Student: The target is an Imm8 family immunity protein from Hyphomicrobiales: MIAEVKSIDLIDHENWAYWPDDVEDFCVAAEAMIGPLGEDGAEIFSFEVCTPKWFSKNRLGLAAFARNIVFVSEYDEQAVKNLVYEIARKADGNSWNEVANKLSRYLRWEFEDYQAPDPSSV

The starting minibinder is: SFKFEILEAFRYDDDDNVYAVFIMRVEEGDKIFNVIGYKSDGKISIYVNAKDVDEEELKEEAKKVIKKYLEEN

Folding the sequences together gives this model.
Amino acid sequence: MIAEVKSIDLIDHENWAYWPDDVEDFCVAAEAMIGPLGEDGAEIFSFEVCTPKWFSKNRLGLAAFARNIVFVSEYDEQAVKNLVYEIARKADGNSWNEVANKLSRYLRWEFEDYQAPDPSSV
Amino acid sequence: SFKFEILEAFRYDDDDNVYAVFIMRVEEGDKIFNVIGYKSDGKISIYVNAKDVDEEELKEEAKKVIKKYLEEN
Repeated sequence: MIAEVKSIDLIDHENWAYWPDDVEDFCVAAEAMIGPLGEDGAEIFSFEVCTPKWFSKNRLGLAAFARNIVFVSEYDEQAVKNLVYEIARKADGNSWNEVANKLSRYLRWEFEDYQAPDPSSV
Repeated sequence: SFKFEILEAFRYDDDDNVYAVFIMRVEEGDKIFNVIGYKSDGKISIYVNAKDVDEEELKEEAKKVIKKYLEEN
């Protein structure tokens, strides 16, 4: 089973209509719709697109977690998409849950917490 | 003077590029802080948000730690 990226979008910016004041200093919320190749439907995988400069200023304080962050050196829509495509290309498996678990190493899978005693499942 | 511990390492290799992100804890005497290392396109950059440190020395030492880690892993 192979993952197919159906779409990649910024959460609050239609058609990537976003431009940071500093292309090396930003963080923006994004999501990818990813599902099995050759099947209709997809699940949501969310992440932040950040530069290391932004992250060092805003997230490296007391606790630094880089989970669900796609890092780029500067704002570049195609660079973000290419990284998500590479993550998806390498996430193969015998079932969708196996594929989705591989994707969840890099991206927040919407069902990531379903099998844990989870205080925040949606 | 600087003591490093790699807290998180995300390696992502493609056909021609090594993409890697490192979160490292740094100790210098009584100071404890974190840095981020970023490798893309054969270049390693270090980003720090800490007061009263020799950033030039810190960045050079952090790059050495990352290079050694990548050679061993």

Nothing here has been made or tested; structures and outcomes alike are computed predictions.

The first trial is Y19I+I36L. Binder Y19, on strand 2, hydrogen-bonds to target F71's backbone; I36, on strand 3, touches target P52, F55, L60 and F71. Upgrade or downgrade?

Tutor: A predicted upgrade, and it becomes the template. L36 keeps those partners, I19 meets target L83, and binder N49 gains a hydrogen bond to target S56's backbone. Better hydrophobic fit may help, though neither replacement can be credited alone.

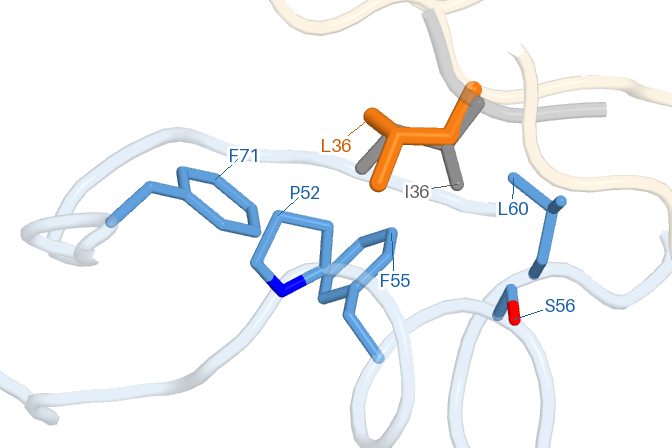
I36L beside target P52, F55, L60 and F71, with the old side chain gray, the new orange and target residues blue. Only one of the repeated predictions is pictured each time, with dashes for its possible hydrogen bonds; the text counts only contacts that most of the models share.

Student: On strand 3, Y38 touches target P52, F71 and S73, hydrogen-bonding to S73's backbone and side chain. How's binding affected by Y38M?

Tutor: Very negatively, in the prediction. Methionine reaches only target P52 and V72, probably missing both the ring's broad surface and the hydroxyl's bonds.

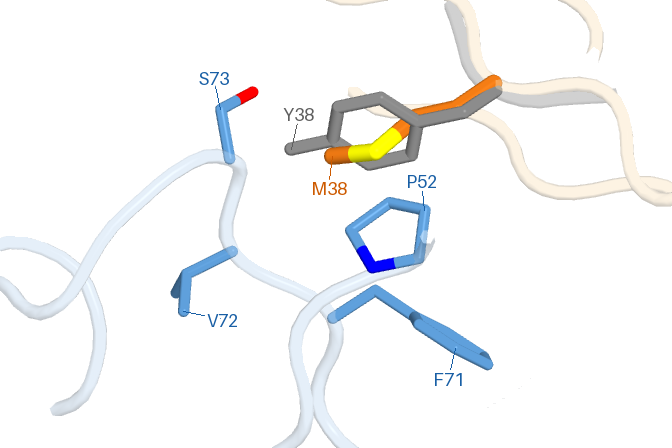
Y38M with target P52, F71, V72 and S73.

Student: Binder V48 sits in a loop, without steady target contact. Is V48I likely to harm binding?

Tutor: No, likely neutral, so the template stays. Isoleucine finds no steady partner either, which may explain it.

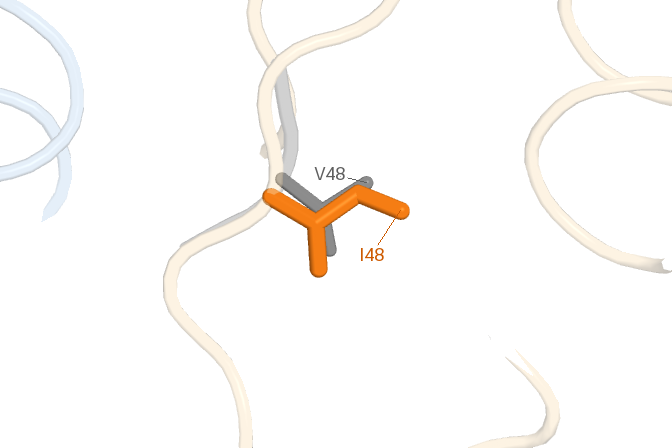
V48I, with no target residue close enough to draw.

Student: On strand 1, Y12 touches target L83, I87 and Y106 and hydrogen-bonds to I69's backbone; binder Y38 bonds to target S73. Is Y12I+Y38F tighter or looser than the template?

Tutor: Much looser, as modelled. I12 shifts to target E86, I87 and K90, while F38 keeps P52 and F71. Losing both tyrosines' hydrogen bonds is a plausible cause.

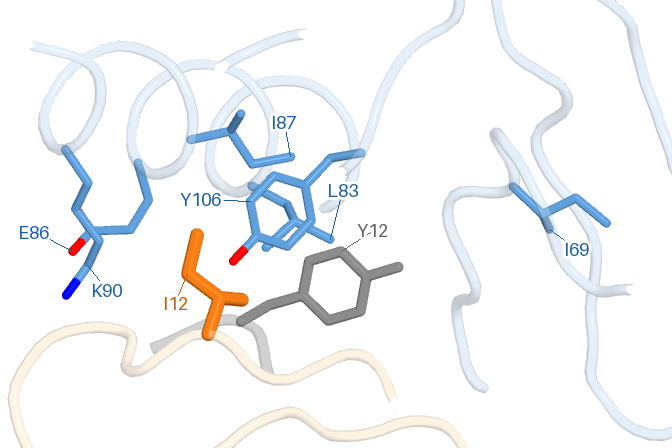
Y12I with target I69, L83, E86, I87, K90 and Y106.

Student: On strand 3, N34 touches target L60 and bonds to G61's backbone, while L36 lies against the target's hydrophobic patch around F55. Is N34S+L36I an upgrade or a downgrade?

Tutor: A large predicted downgrade. S34 bonds to the backbones of target G61 and L62, but I36 loses F55. Isoleucine's earlier branching may fit less well, though serine could share the blame.

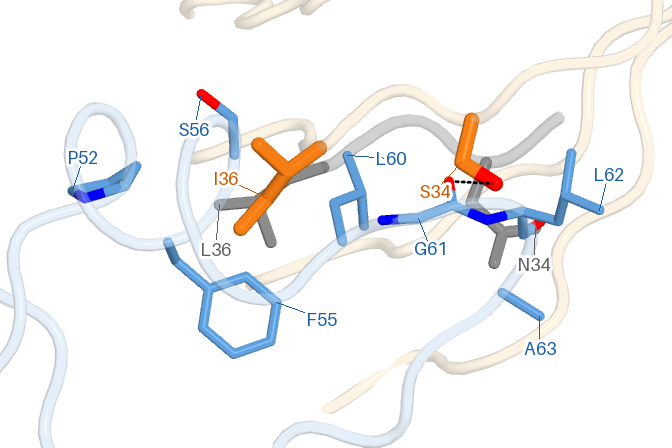
N34S+L36I with target F55, L60, G61 and L62.

Student: How's binding affected by Y12T+Y38F, replacing the tyrosines that bond to target I69 and S73?

Tutor: It is predicted to suffer badly. T12 retains only target L83; F38 keeps its neighbours but no hydrogen bonds. Reduced contact and lost bonds probably both contribute.

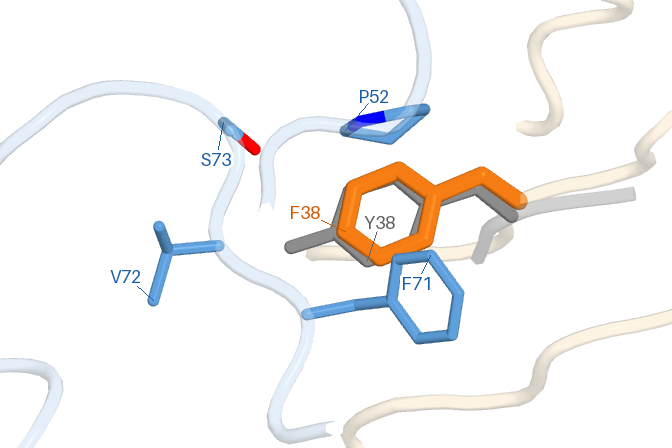
Y38F with target P52, F71, V72 and S73.

Student: E8, on strand 1, touches target F65 and bonds to A66's backbone; I23, on strand 2, touches target F55, L60 and A66. Is E8F+I23V likely to be harmful?

Tutor: Yes, likely very harmful. F8 lies along target F65, A66 and R67 without the bond, and the shorter V23 reaches only L60. Either loss could matter.

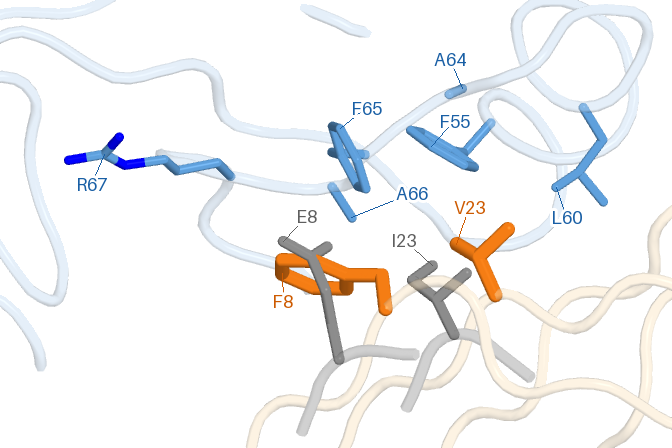
E8F+I23V with target F55, L60, F65, A66 and R67.

Student: D13, on strand 1, forms a salt bridge with target K90. Does D13E bind more tightly or more loosely?

Tutor: More loosely, by prediction. The bridge gives way to a hydrogen bond from the binder's backbone to K90. The longer side chain may misplace the charge.

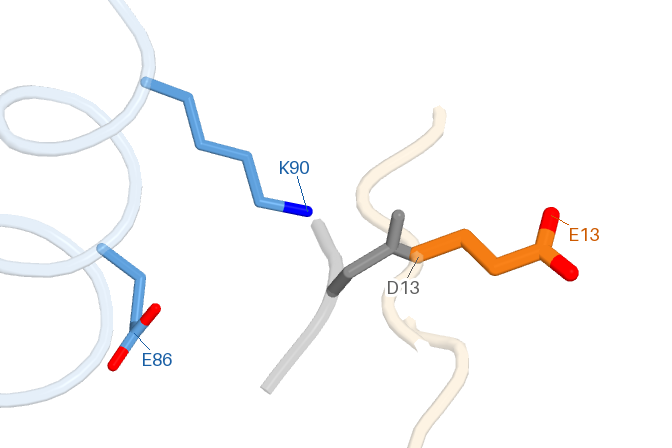
D13E with target E86 and K90.

Student: Its neighbour D14 only grazes target E86. Is D14V an upgrade or a downgrade?

Tutor: A computed upgrade, so V14 joins I19 and L36 in the template. Valine just brushes target N82, L83 and E86. The backbones of binder R11 and D13 gain bonds to target K90 and E86 respectively, while Y12 loses its bond to target I69. Removing a negative charge near E86 may help, although D13 now sits close to that acid.

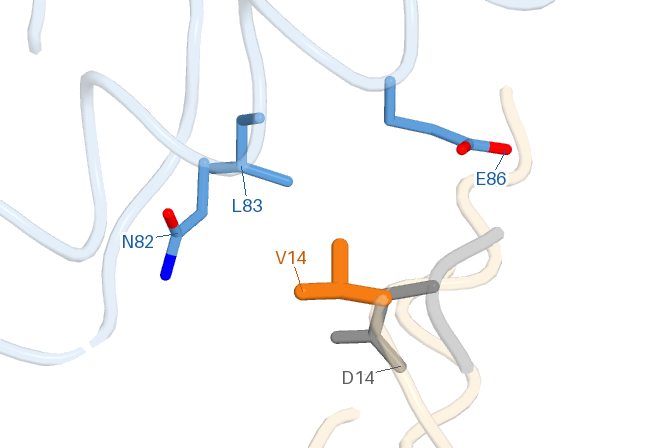
D14V with target N82, L83 and E86.

Student: V21, on strand 2, touches target F71, as does binder L36. How's binding affected by V21L+L36I?

Tutor: Very negatively, in the model. L21 adds target P52, while I36 trades F71 for S56. Reshaping both side chains may spoil their shared fit around F71.

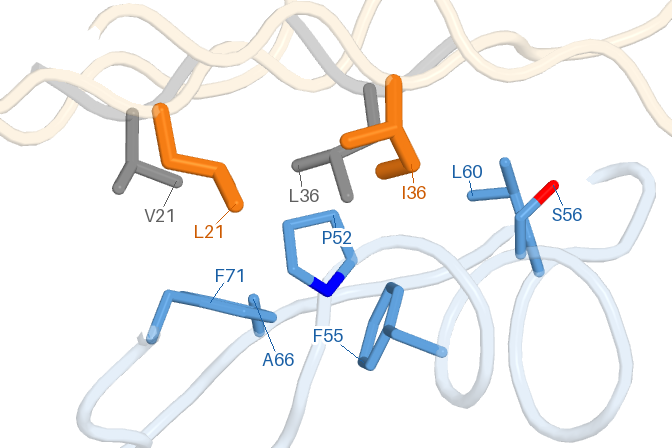
V21L+L36I with target P52, F55, S56, L60 and F71.

Student: R11, on strand 1, bonds through its backbone to target K90, and L36 occupies the hydrophobic patch. Is R11Q+L36Y likely to hurt?

Tutor: Yes, likely severely. No reliable bound arrangement emerges, so there are no contacts to interpret. Tyrosine may be too bulky there, but its effect isn't isolated.

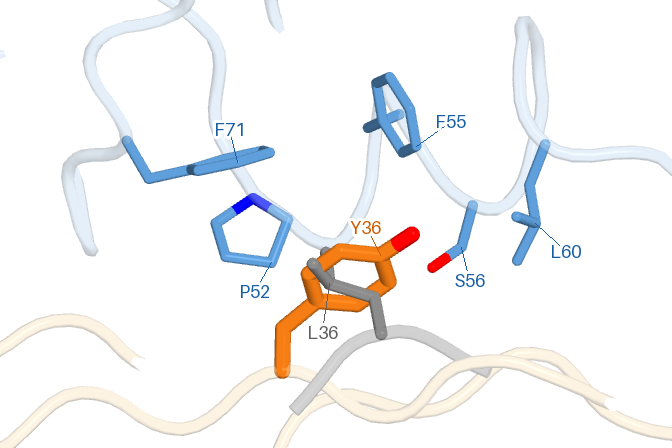
L36Y with target P52, F55, S56, L60 and F71.

Student: V21A trims the valine resting against target F71. Tighter or looser than the template?

Tutor: Looser, as predicted. Alanine still touches F71, but presumably fills the space less well, and strand 1 loses its backbone bonds to target E86 and K90.

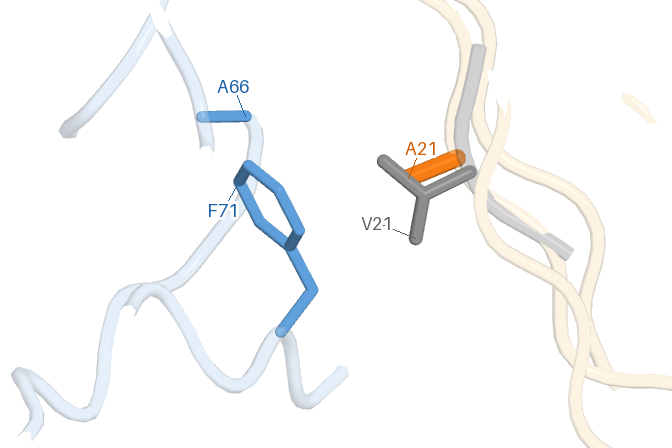
V21A with target A66 and F71.

Student: On strand 3, F33 skims target L62, and Y38 engages target P52, F71 and S73. Is F33D+Y38V an upgrade or a downgrade?

Tutor: A steep predicted downgrade. D33 has no lasting contact, and V38 keeps only target P52. Given Y38M, losing the tyrosine is the likelier cause.

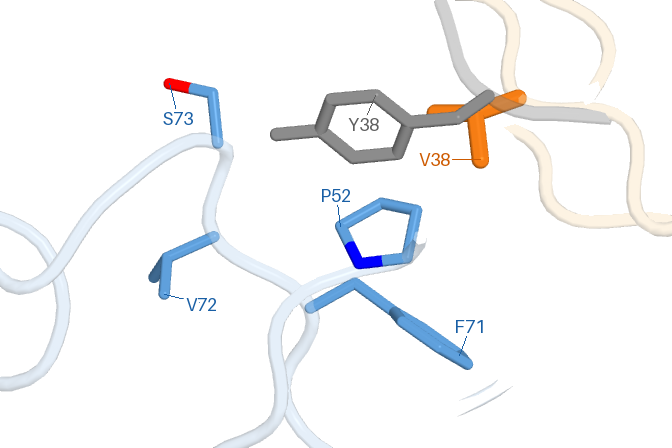
Y38V with target P52, F71, V72 and S73.

Student: F10, on strand 1, contacts target A66, R67 and Y106. How's binding affected by F10Q?

Tutor: It isn't, really, in the prediction, and the template keeps F10. Glutamine hydrogen-bonds to target A66's backbone, perhaps offsetting the lost ring contacts.

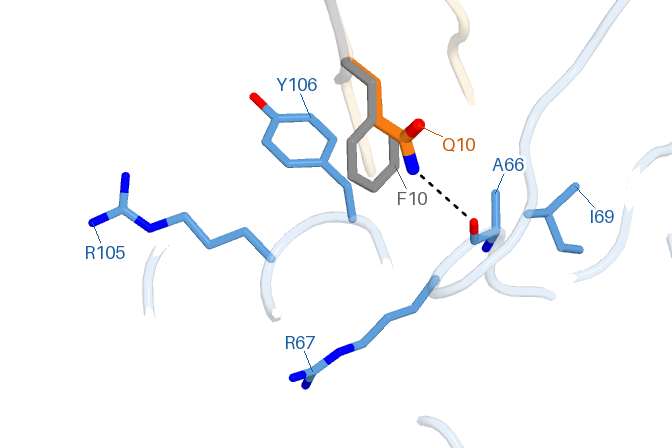
F10Q with target A66, R67 and Y106.

Student: Binder E8 still touches target F65 and bonds to A66. Is E8W likely to be harmful?

Tutor: Yes, likely very harmful. Tryptophan touches both but loses the bond, and binder F10 loses target A66 and R67. As with F8, a large ring may displace its neighbour.

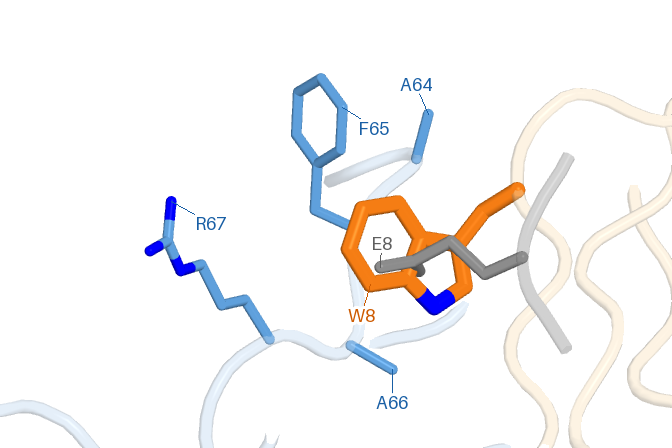
E8W with target A64, F65, A66 and R67.

Student: Y38F alone removes the hydroxyl from the tyrosine bonded to target S73. Tighter or looser?

Tutor: Predicted to be looser. The ring touches target P52, F71, V72 and S73, but the hydrogen bonds vanish, suggesting the hydroxyl matters. The steeper drops when Y12 also changed hint that it contributes too, although those used an earlier template.

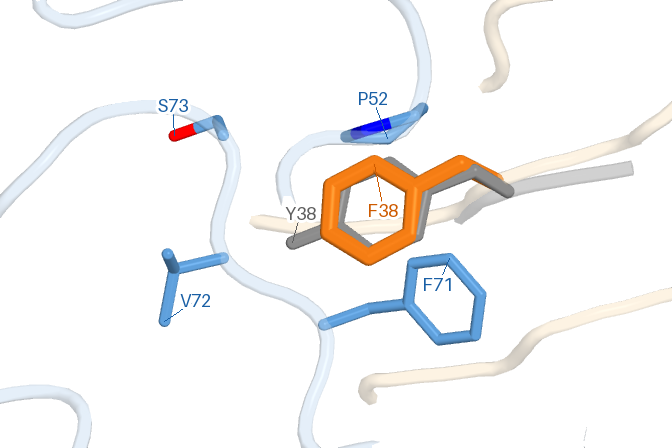
Y38F with target P52, F71, V72 and S73.

Student: V21R replaces the valine against target F71 with arginine. Upgrade or downgrade?

Tutor: A major downgrade, as computed. Arginine touches target A66 and F71 and bonds to the backbones of A66 and I69, but binder F10 loses A66 and R67. Crowding and burying a charge probably outweigh the new bonds.

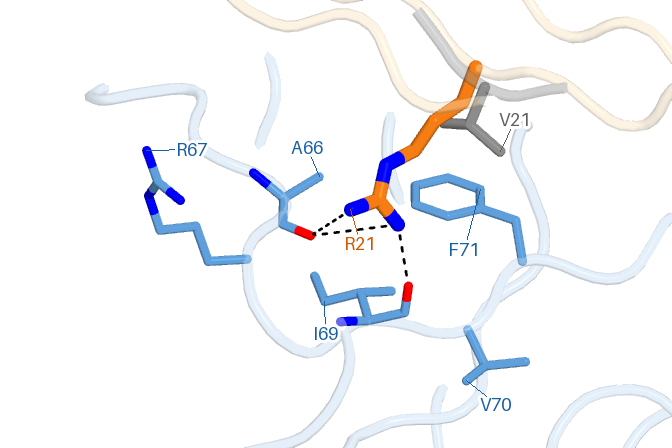
V21R with target A66, R67, I69 and F71.

Student: Binder F10 meets target A66, R67 and Y106, and L36 meets the hydrophobic patch. How's binding affected by F10Q+L36Y?

Tutor: Very negatively, by prediction, and the binder can't be placed with confidence. Since F10Q alone is about neutral, tyrosine's bulk at position 36 is the probable cause.

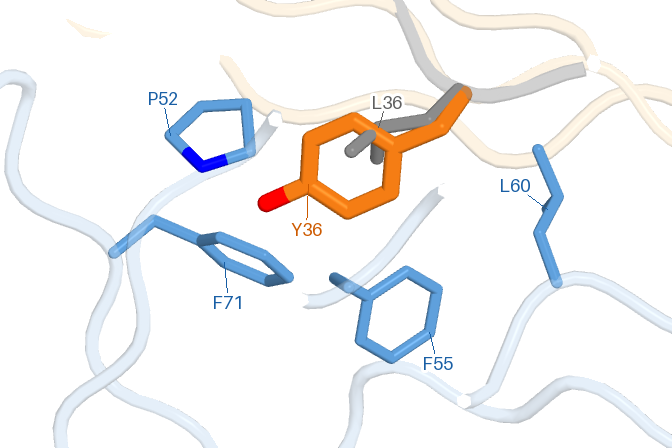
L36Y, laid onto the earlier design's pose, with target P52, F55, L60 and F71.

Student: On strand 3, V35 lightly contacts target L60, beside L36 on the patch. Is V35I+L36K likely to harm binding?

Tutor: Yes, likely greatly. There is no trustworthy pose to inspect. Lysine's charge would plausibly be costly against that nonpolar surface, though V35I isn't examined separately.

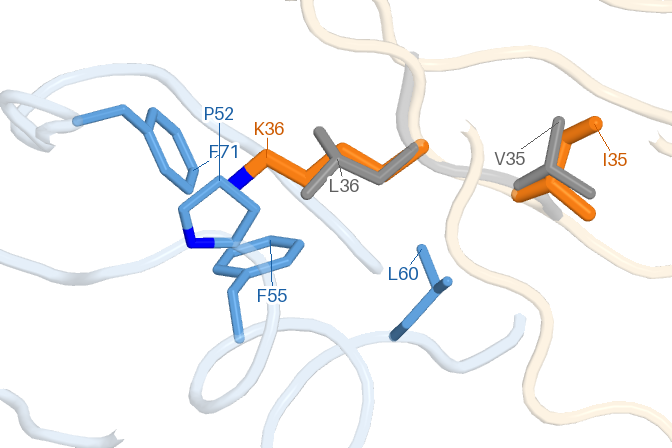
V35I+L36K, laid onto the earlier design's pose, with target P52, F55, L60 and F71.

Student: Which design comes out best?

Tutor: The one carrying Y19I+I36L+D14V, predicted to be far better than the start, with a confidently modelled interface: SFKFEILEAFRYDVDDNVIAVFIMRVEEGDKIFNVLGYKSDGKISIYVNAKDVDEEELKEEAKKVIKKYLEEN

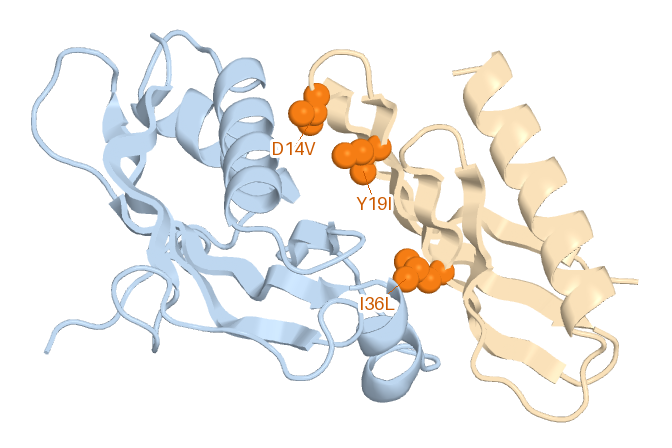
The final complex, target pale blue and binder pale orange, with side chains that differ from the start as orange spheres.

Student: What does this target want from a binder?

Tutor: The predictions favor a sheet whose nonpolar side chains closely fit target P52, F55, L60 and F71. That means leucine at binder position 36, valine at 21, and tyrosine at 38, whose hydroxyl also bonds to target S73. Variants with isoleucine, tyrosine or lysine at 36 fare worse, though always alongside another change.

Around that core, they favor keeping binder E8 for its bond to target A66, and probably Y12, I23 and N34. Facing the target helix bearing L83, E86 and K90, they favor aspartate over glutamate at 13, valine over aspartate at 14, and possibly isoleucine at 19. Binder position 10 tolerates glutamine, and 48 isoleucine.

They argue against large rings at 8, bulk or charge at 21 and 36, shrinking 21, and giving up the hydroxyl or ring at 38.